Mutational Analysis of a Nanobody Against an Alicyclobacillus Ribosomal Protein

The target is an L7Ae/L30e/S12e/Gadd45 family ribosomal protein from Alicyclobacillus, with the sequence: MDDPTEPTPALAASELRTLNNWLGLAMRAGRMRVGSEAALAAVRARQAQLVVLAGDAGANVAKKFRDKCTYYQVPLLRGPDKDMFGRALGRRAVVVAAVLDAAFAERLRRSLLAIYGGEAFDETEGL

The starting binder is a 112-residue nanobody (VHH), with the sequence: EVQLVESGGGLVQAGGSLRLSCVASGINYDSNFLAWYRQPPGNERDWVATIYDDETVYADSVKGRFTVSRDNAKNTLYLQMNSLEPEDTATYYCWDMELGIWGQGTLVTVSS

Co-folded model of the target and the binder:
Amino acid sequence: MDDPTEPTPALAASELRTLNNWLGLAMRAGRMRVGSEAALAAVRARQAQLVVLAGDAGANVAKKFRDKCTYYQVPLLRGPDKDMFGRALGRRAVVVAAVLDAAFAERLRRSLLAIYGGEAFDETEGL
Amino acid sequence: EVQLVESGGGLVQAGGSLRLSCVASGINYDSNFLAWYRQPPGNERDWVATIYDDETVYADSVKGRFTVSRDNAKNTLYLQMNSLEPEDTATYYCWDMELGIWGQGTLVTVSS
Repeated sequence: MDDPTEPTPALAASELRTLNNWLGLAMRAGRMRVGSEAALAAVRARQAQLVVLAGDAGANVAKKFRDKCTYYQVPLLRGPDKDMFGRALGRRAVVVAAVLDAAFAERLRRSLLAIYGGEAFDETEGL
Repeated sequence: EVQLVESGGGLVQAGGSLRLSCVASGINYDSNFLAWYRQPPGNERDWVATIYDDETVYADSVKGRFTVSRDNAKNTLYLQMNSLEPEDTATYYCWDMELGIWGQGTLVTVSS
């Protein structure tokens, strides 16, 4: 059995649904840049208000975005695994996405912290 | 069948105000996922504001000038538009995310 990190099913389902809805709304509004290349471009252009990294992103991608987000002073938070992140954004799988709008970023930050924990992007990446 | 019907559009001078309504008609309509979009003449439809549950977010171009509100008892979404500029001229659409449906639109024309 496998549940030291598993939240209660009803609470987790509600919080995940809310997160997925806000991700979908941000995508529909045209305020997301999806994928490593697009997200990195948004960071470098100082357009990104938040970067969300999939919880199962590879170590090389995670280090790249940690370094760049630190340099450009962009918040970096852990999000759902690649498959769930992709489904929320209408894609098959998503490793990383940038949020371009501060209001969406603030709202998404609240949901991400409630579900995946941690404030600091480099101190709270553990599962 | 659920339909979204926008109203309140019209001609207004720059600096003026309008209040748009989006009324959902249908049996037992209950949606928390509504948005306003607008389509300026000759351009693509663009996001204006979203309300999910009781939380709202706005496009940068309308922040401080537009306010979204909702009357759940009447299944009505409102868009209060203040300090209107000619660039706000567009057909305004209400959109429901859960049902994937759009209203038919209401035209707002802002003259200088």

Residues are numbered sequentially along each chain, without an antibody numbering scheme. All structures and binding changes reported here are computed predictions, not measurements.

The target site is largely helical. One stretch presents T18, N21, W22, G24, L25, R28 and A29, with R31 in the following loop, while another presents A103, F104, R107 and R110. Hydrophobic side chains thus lie among positively charged arginines. The nanobody meets this surface with all three complementarity-determining regions (CDRs) and with framework residues, including Y37 and W47. Each variant carries one mutation made in the incumbent, the best design up to that point, and is compared with it.

1. M97→F replaces a CDR3 methionine that rests against the target's G24 and L25. If this mutation is made, the binder is predicted to bind much worse. No reliable arrangement of the complex emerges. Glycine lets a partner approach the helix closely, and a flexible methionine may fit there where a rigid ring cannot.

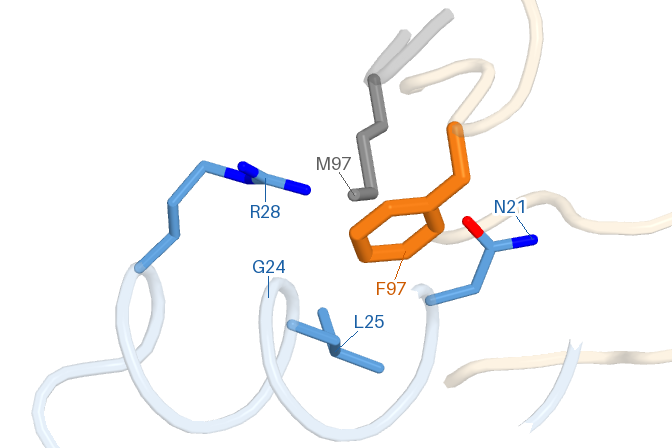
M97→F with target residues N21, G24, L25 and R28; in all close-ups the old side chain is gray, the new one orange and the target's residues blue. Dashes in these pictures mark polar contacts in a single prediction; the description keeps to bonds found in a majority of the models.

2. V57→L lengthens a CDR2 side chain that touches the target's W22, A103 and F104. According to the structural model, the mutation increases binding. Leucine contacts the same residues, and its extra carbon probably fills this hydrophobic patch more completely. The variant becomes the incumbent.

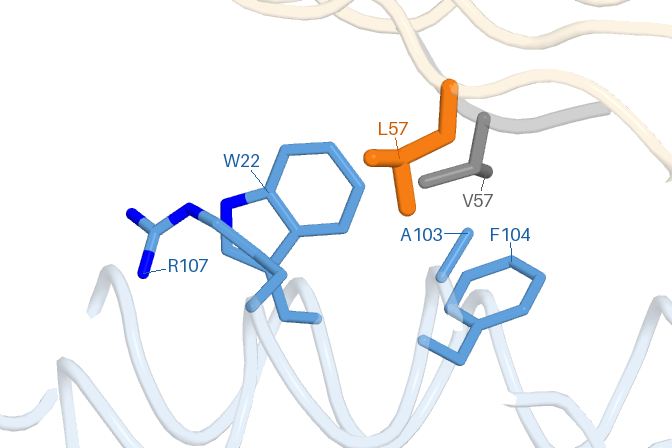
V57→L with target residues W22, A103, F104 and R107.

3. Y52→R alters a CDR2 tyrosine that lies against the target's T18, N21 and W22 and hydrogen bonds to N21. Placed in the incumbent, it shifts predicted binding sharply downward. The model cannot dock this variant with confidence. Arginine gives up the aromatic ring and brings positive charge to an arginine-rich site, either of which could be costly.

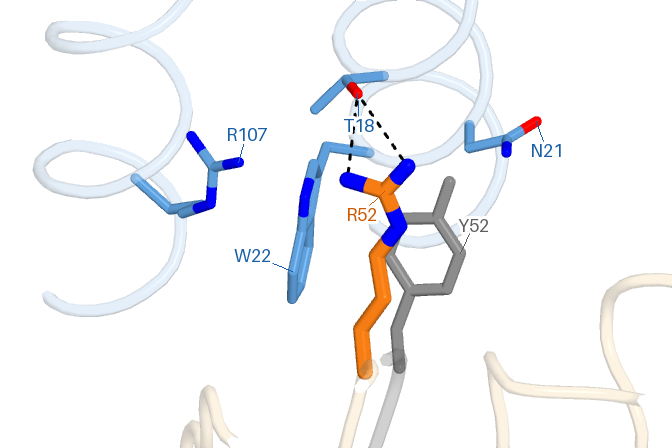
Y52→R with target residues T18, N21, W22 and R107.

4. Y52→N puts a small amide in place of the same tyrosine, the partner of target T18, N21 and W22. The computed verdict is strongly unfavorable, and the binder's placement is again uncertain. Asparagine can form hydrogen bonds, but it is probably too short to reproduce the tyrosine's contacts.

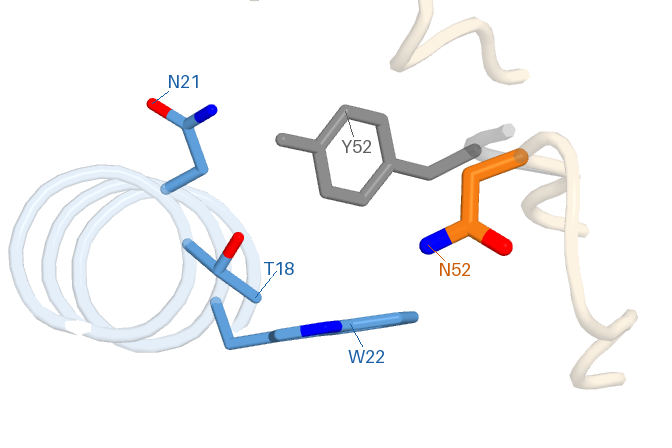
Y52→N with target residues T18, N21 and W22.

5. E55→Q neutralizes a CDR2 glutamate that leans on the target's R107 and forms salt bridges with R107 and R110. Predicted engagement of the target wanes markedly, and no dependable complex is obtained. Because glutamine is nearly the same size and shape as glutamate, the lost charge is the likely cause.

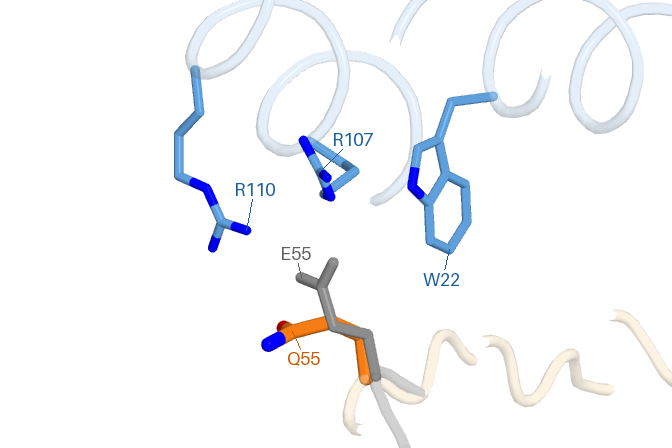
E55→Q, laid onto the earlier design's pose, with target residues W22, R107 and R110.

6. Y52→F removes only the hydroxyl from the tyrosine that meets target T18, N21 and W22. In the model, this renders the binder less sticky, although the loss is smaller than with arginine or asparagine. The ring still touches T18 and W22, but both the contact and the hydrogen bond with N21 disappear. Ring and hydroxyl therefore each appear to contribute.

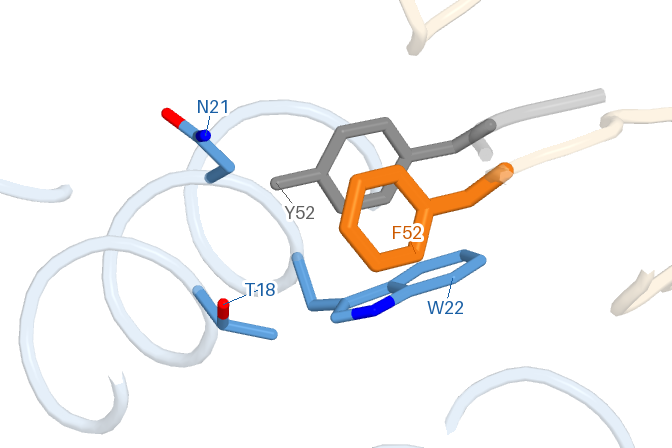
Y52→F with target residues T18, N21 and W22.

7. F33→V shrinks a CDR1 residue that, in the incumbent, contacts the target's N21 and L25. With this mutation, the binder is expected to bind better. Valine retains only L25, while the binder's Y37 gains hydrogen bonds to the target backbone at R28 and A29, the first of which the starting design also had. Removing the bulky ring may let the framework settle more favorably against the helix. The new incumbent carries V33 and L57.

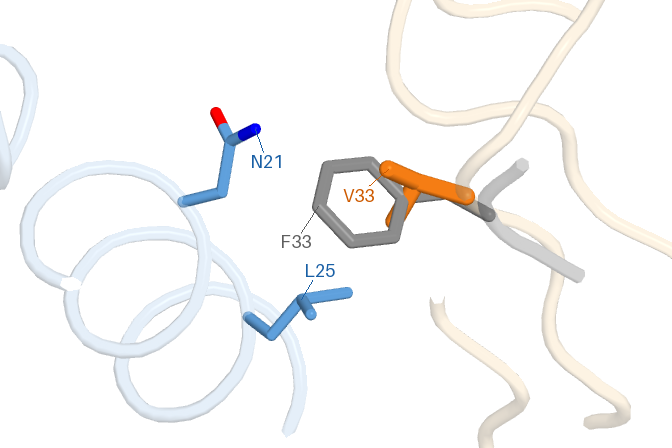
F33→V with target residues N21 and L25.

8. Y52→T substitutes a short, branched alcohol for the tyrosine spanning target T18, N21 and W22. According to the model, binding decreases greatly, and the variant finds no convincing position on the target. A hydroxyl held so near the backbone presumably cannot stand in for one at the tip of a ring.

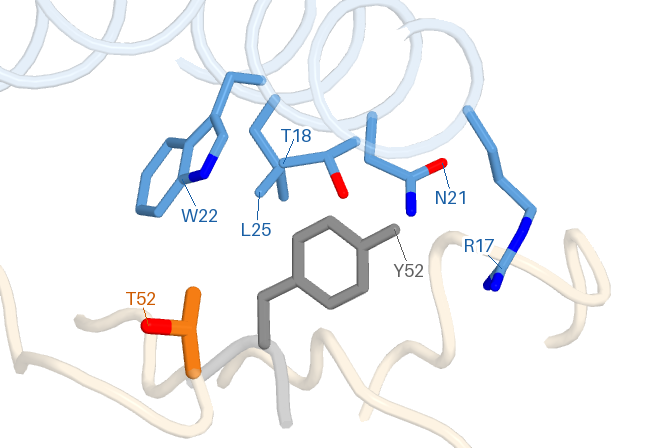
Y52→T with target residues R17, T18, N21, W22 and L25.

9. Y52→E introduces a negative charge where the tyrosine touches target T18, N21 and W22. In the incumbent, it moves predicted binding far in the unfavorable direction, leaving the geometry of the complex unresolved. Since both charges fare poorly here, the missing tyrosine is a likelier explanation than the sign of the charge.

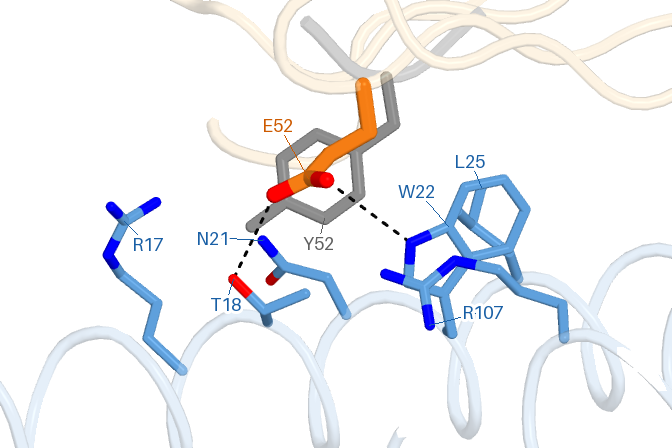
Y52→E with target residues R17, T18, N21, W22, L25 and R107.

10. L57→E places a carboxylate at the position facing the target's W22, A103 and F104. The predicted verdict is heavily unfavorable, with no trustworthy binding mode. Although the target's R107 is close by, burying a charge against nonpolar side chains probably costs more than any attraction repays.

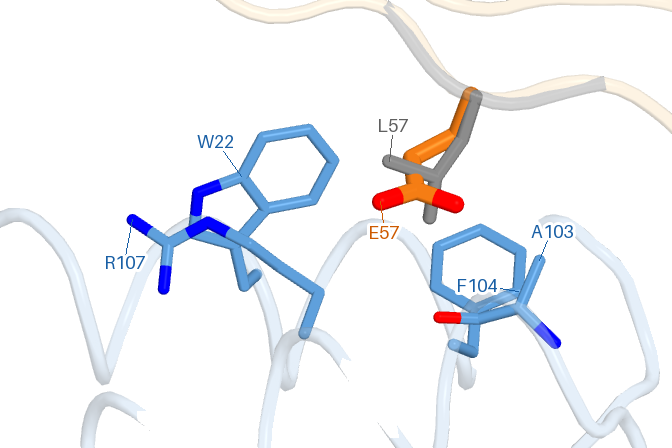
L57→E, laid onto the earlier design's pose, with target residues W22, A103, F104 and R107.

11. W95→E exchanges a CDR3 tryptophan lying against the target's R28 for an acidic residue. Modelled engagement falls steeply. The glutamate does form a salt bridge with R28, and the binder's M97 also reaches that arginine, but the binder's Y37 loses its hydrogen bond to the backbone of target A29. An ion pair, which must compete with water, seems a poor substitute for the broad face that tryptophan offers arginine.

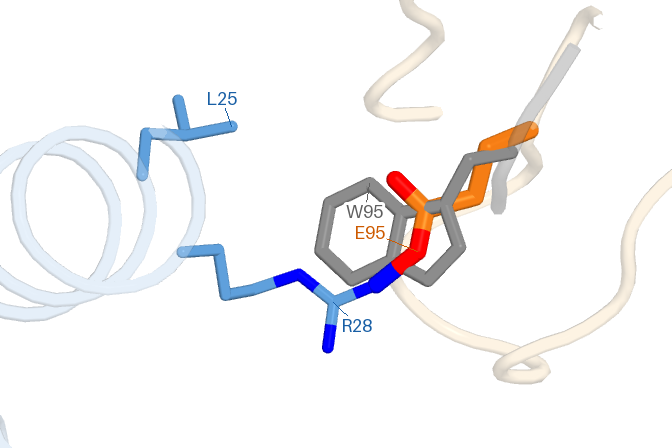
W95→E with target residues L25 and R28.

12. Y52→I sets a branched hydrocarbon in place of the tyrosine that contacts target T18, N21 and W22. The binder becomes far less sticky in the prediction. Isoleucine touches the target's N21, W22 and L25, and the binder's V33 picks up N21, but the T18 contact and the hydrogen bond to N21 are gone. Hydrophobicity alone appears insufficient here.

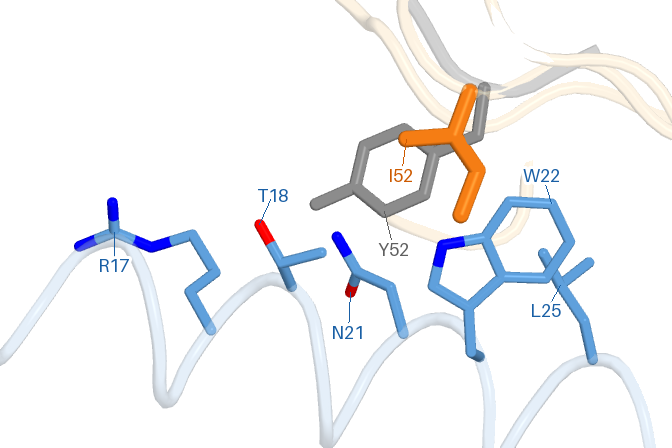
Y52→I with target residues R17, T18, N21, W22 and L25.

13. L57→F enlarges the side chain seated against target W22, A103 and F104. If it is made, the binder is predicted to bind far worse, and the model settles on no credible complex. The patch that accepts valine and prefers leucine may have too little room for a flat, rigid ring.

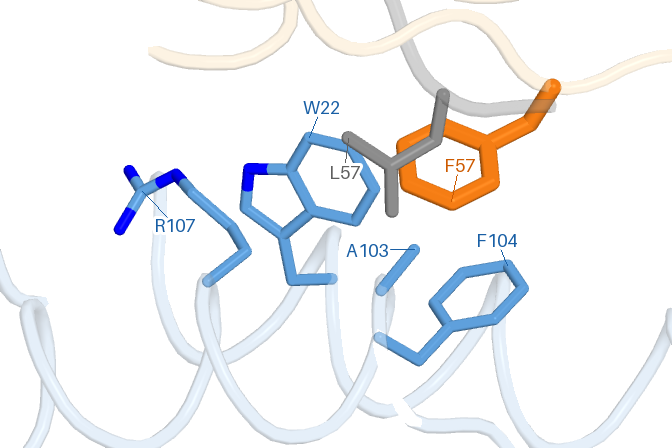
L57→F with target residues W22, A103, F104 and R107.

14. L57→N offers the same target residues, W22, A103 and F104, a polar side chain of roughly leucine's shape. According to the model, binding drops substantially, and the docking is too uncertain to interpret. Together with the glutamate variant, this suggests that the position needs nonpolar character as well as suitable size.

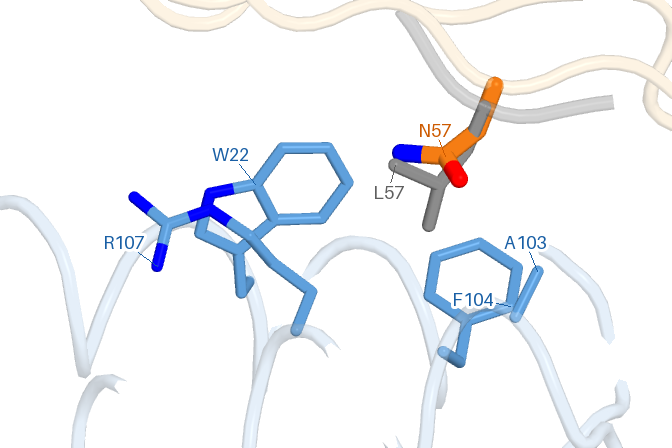
L57→N with target residues W22, A103, F104 and R107.

15. Y52→N again replaces the tyrosine beside target T18, N21 and W22, now with V33 in the binder. In this incumbent, the mutation shifts predicted binding strongly for the worse. This time the complex can be interpreted: asparagine touches the target's W22 and L25 but neither T18 nor N21, consistent with inadequate reach.

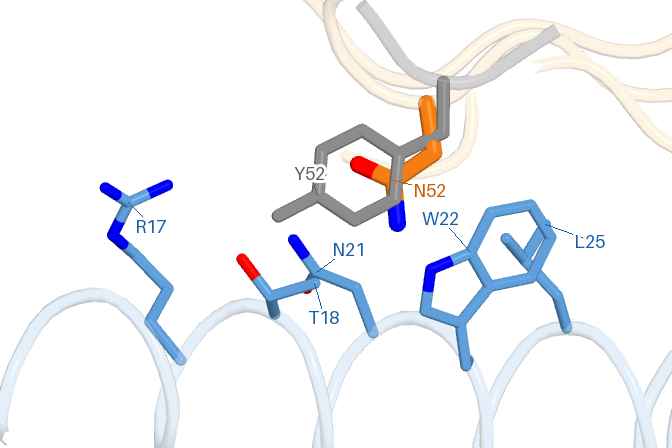
Y52→N with target residues R17, T18, N21, W22 and L25.

16. V33→I adds one carbon to the CDR1 valine that touches the target's L25. The computed verdict is favorable. Isoleucine keeps L25 and regains target N21, while the binder's W95 now also meets L25. It probably recovers some of phenylalanine's reach without the bulk of the ring, and the variant becomes the incumbent.

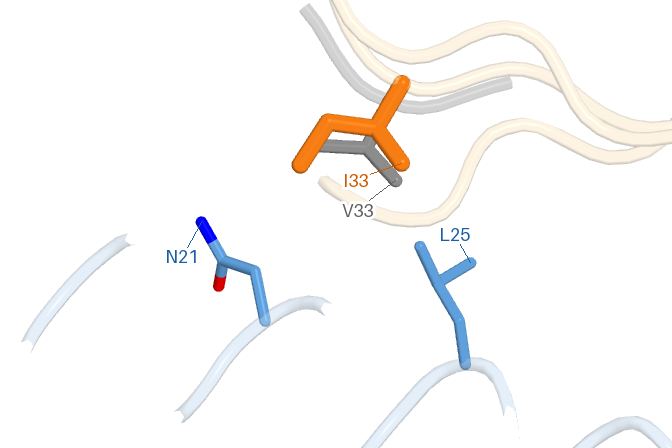
V33→I with target residues N21 and L25.

The best design overall carries F33→I and V57→L. It is predicted to bind far better than the starting nanobody, and its interface is modelled with confidence. Its sequence is: EVQLVESGGGLVQAGGSLRLSCVASGINYDSNILAWYRQPPGNERDWVATIYDDETLYADSVKGRFTVSRDNAKNTLYLQMNSLEPEDTATYYCWDMELGIWGQGTLVTVSS

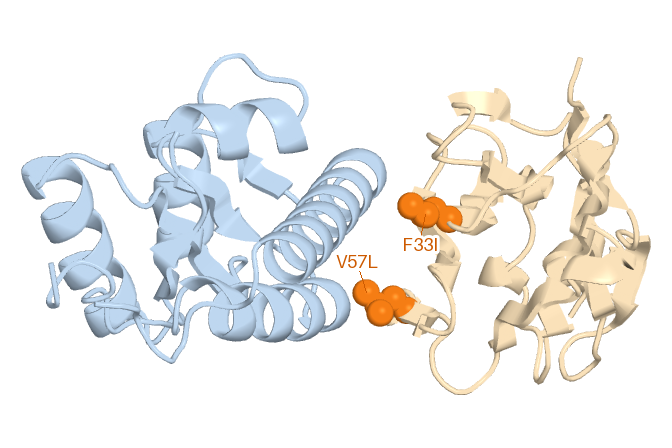
The final complex, with the target pale blue, the binder pale orange and the side chains that differ from the start shown as orange spheres.

Against this target, the predictions favor medium-sized aliphatic side chains at two binder positions: isoleucine at 33, facing target N21 and L25, and leucine at 57, facing target W22, A103 and F104. They also favor retaining Y52 for its ring and its hydrogen bond to target N21, E55 for its charge opposite target R107 and R110, W95 against target L25 and R28, and the flexible M97 beside target G24.

The binder's framework completes the modelled interface, although its contribution is untested by mutation. Y37 hydrogen bonds to the backbone of target A29, W47 covers target A29, R31 and F104, T50 meets target W22 and L25, and D46 pairs with target R31. The binder's D60 remains near the like-charged target D101, with unknown effect.

The predictions disfavor phenylalanine at binder positions 33, 57 and 97, polar or charged residues at 57, neutralization of E55, and every tested replacement of Y52. They also caution against trading an aromatic contact for a salt bridge, as at W95, merely because the target offers an arginine.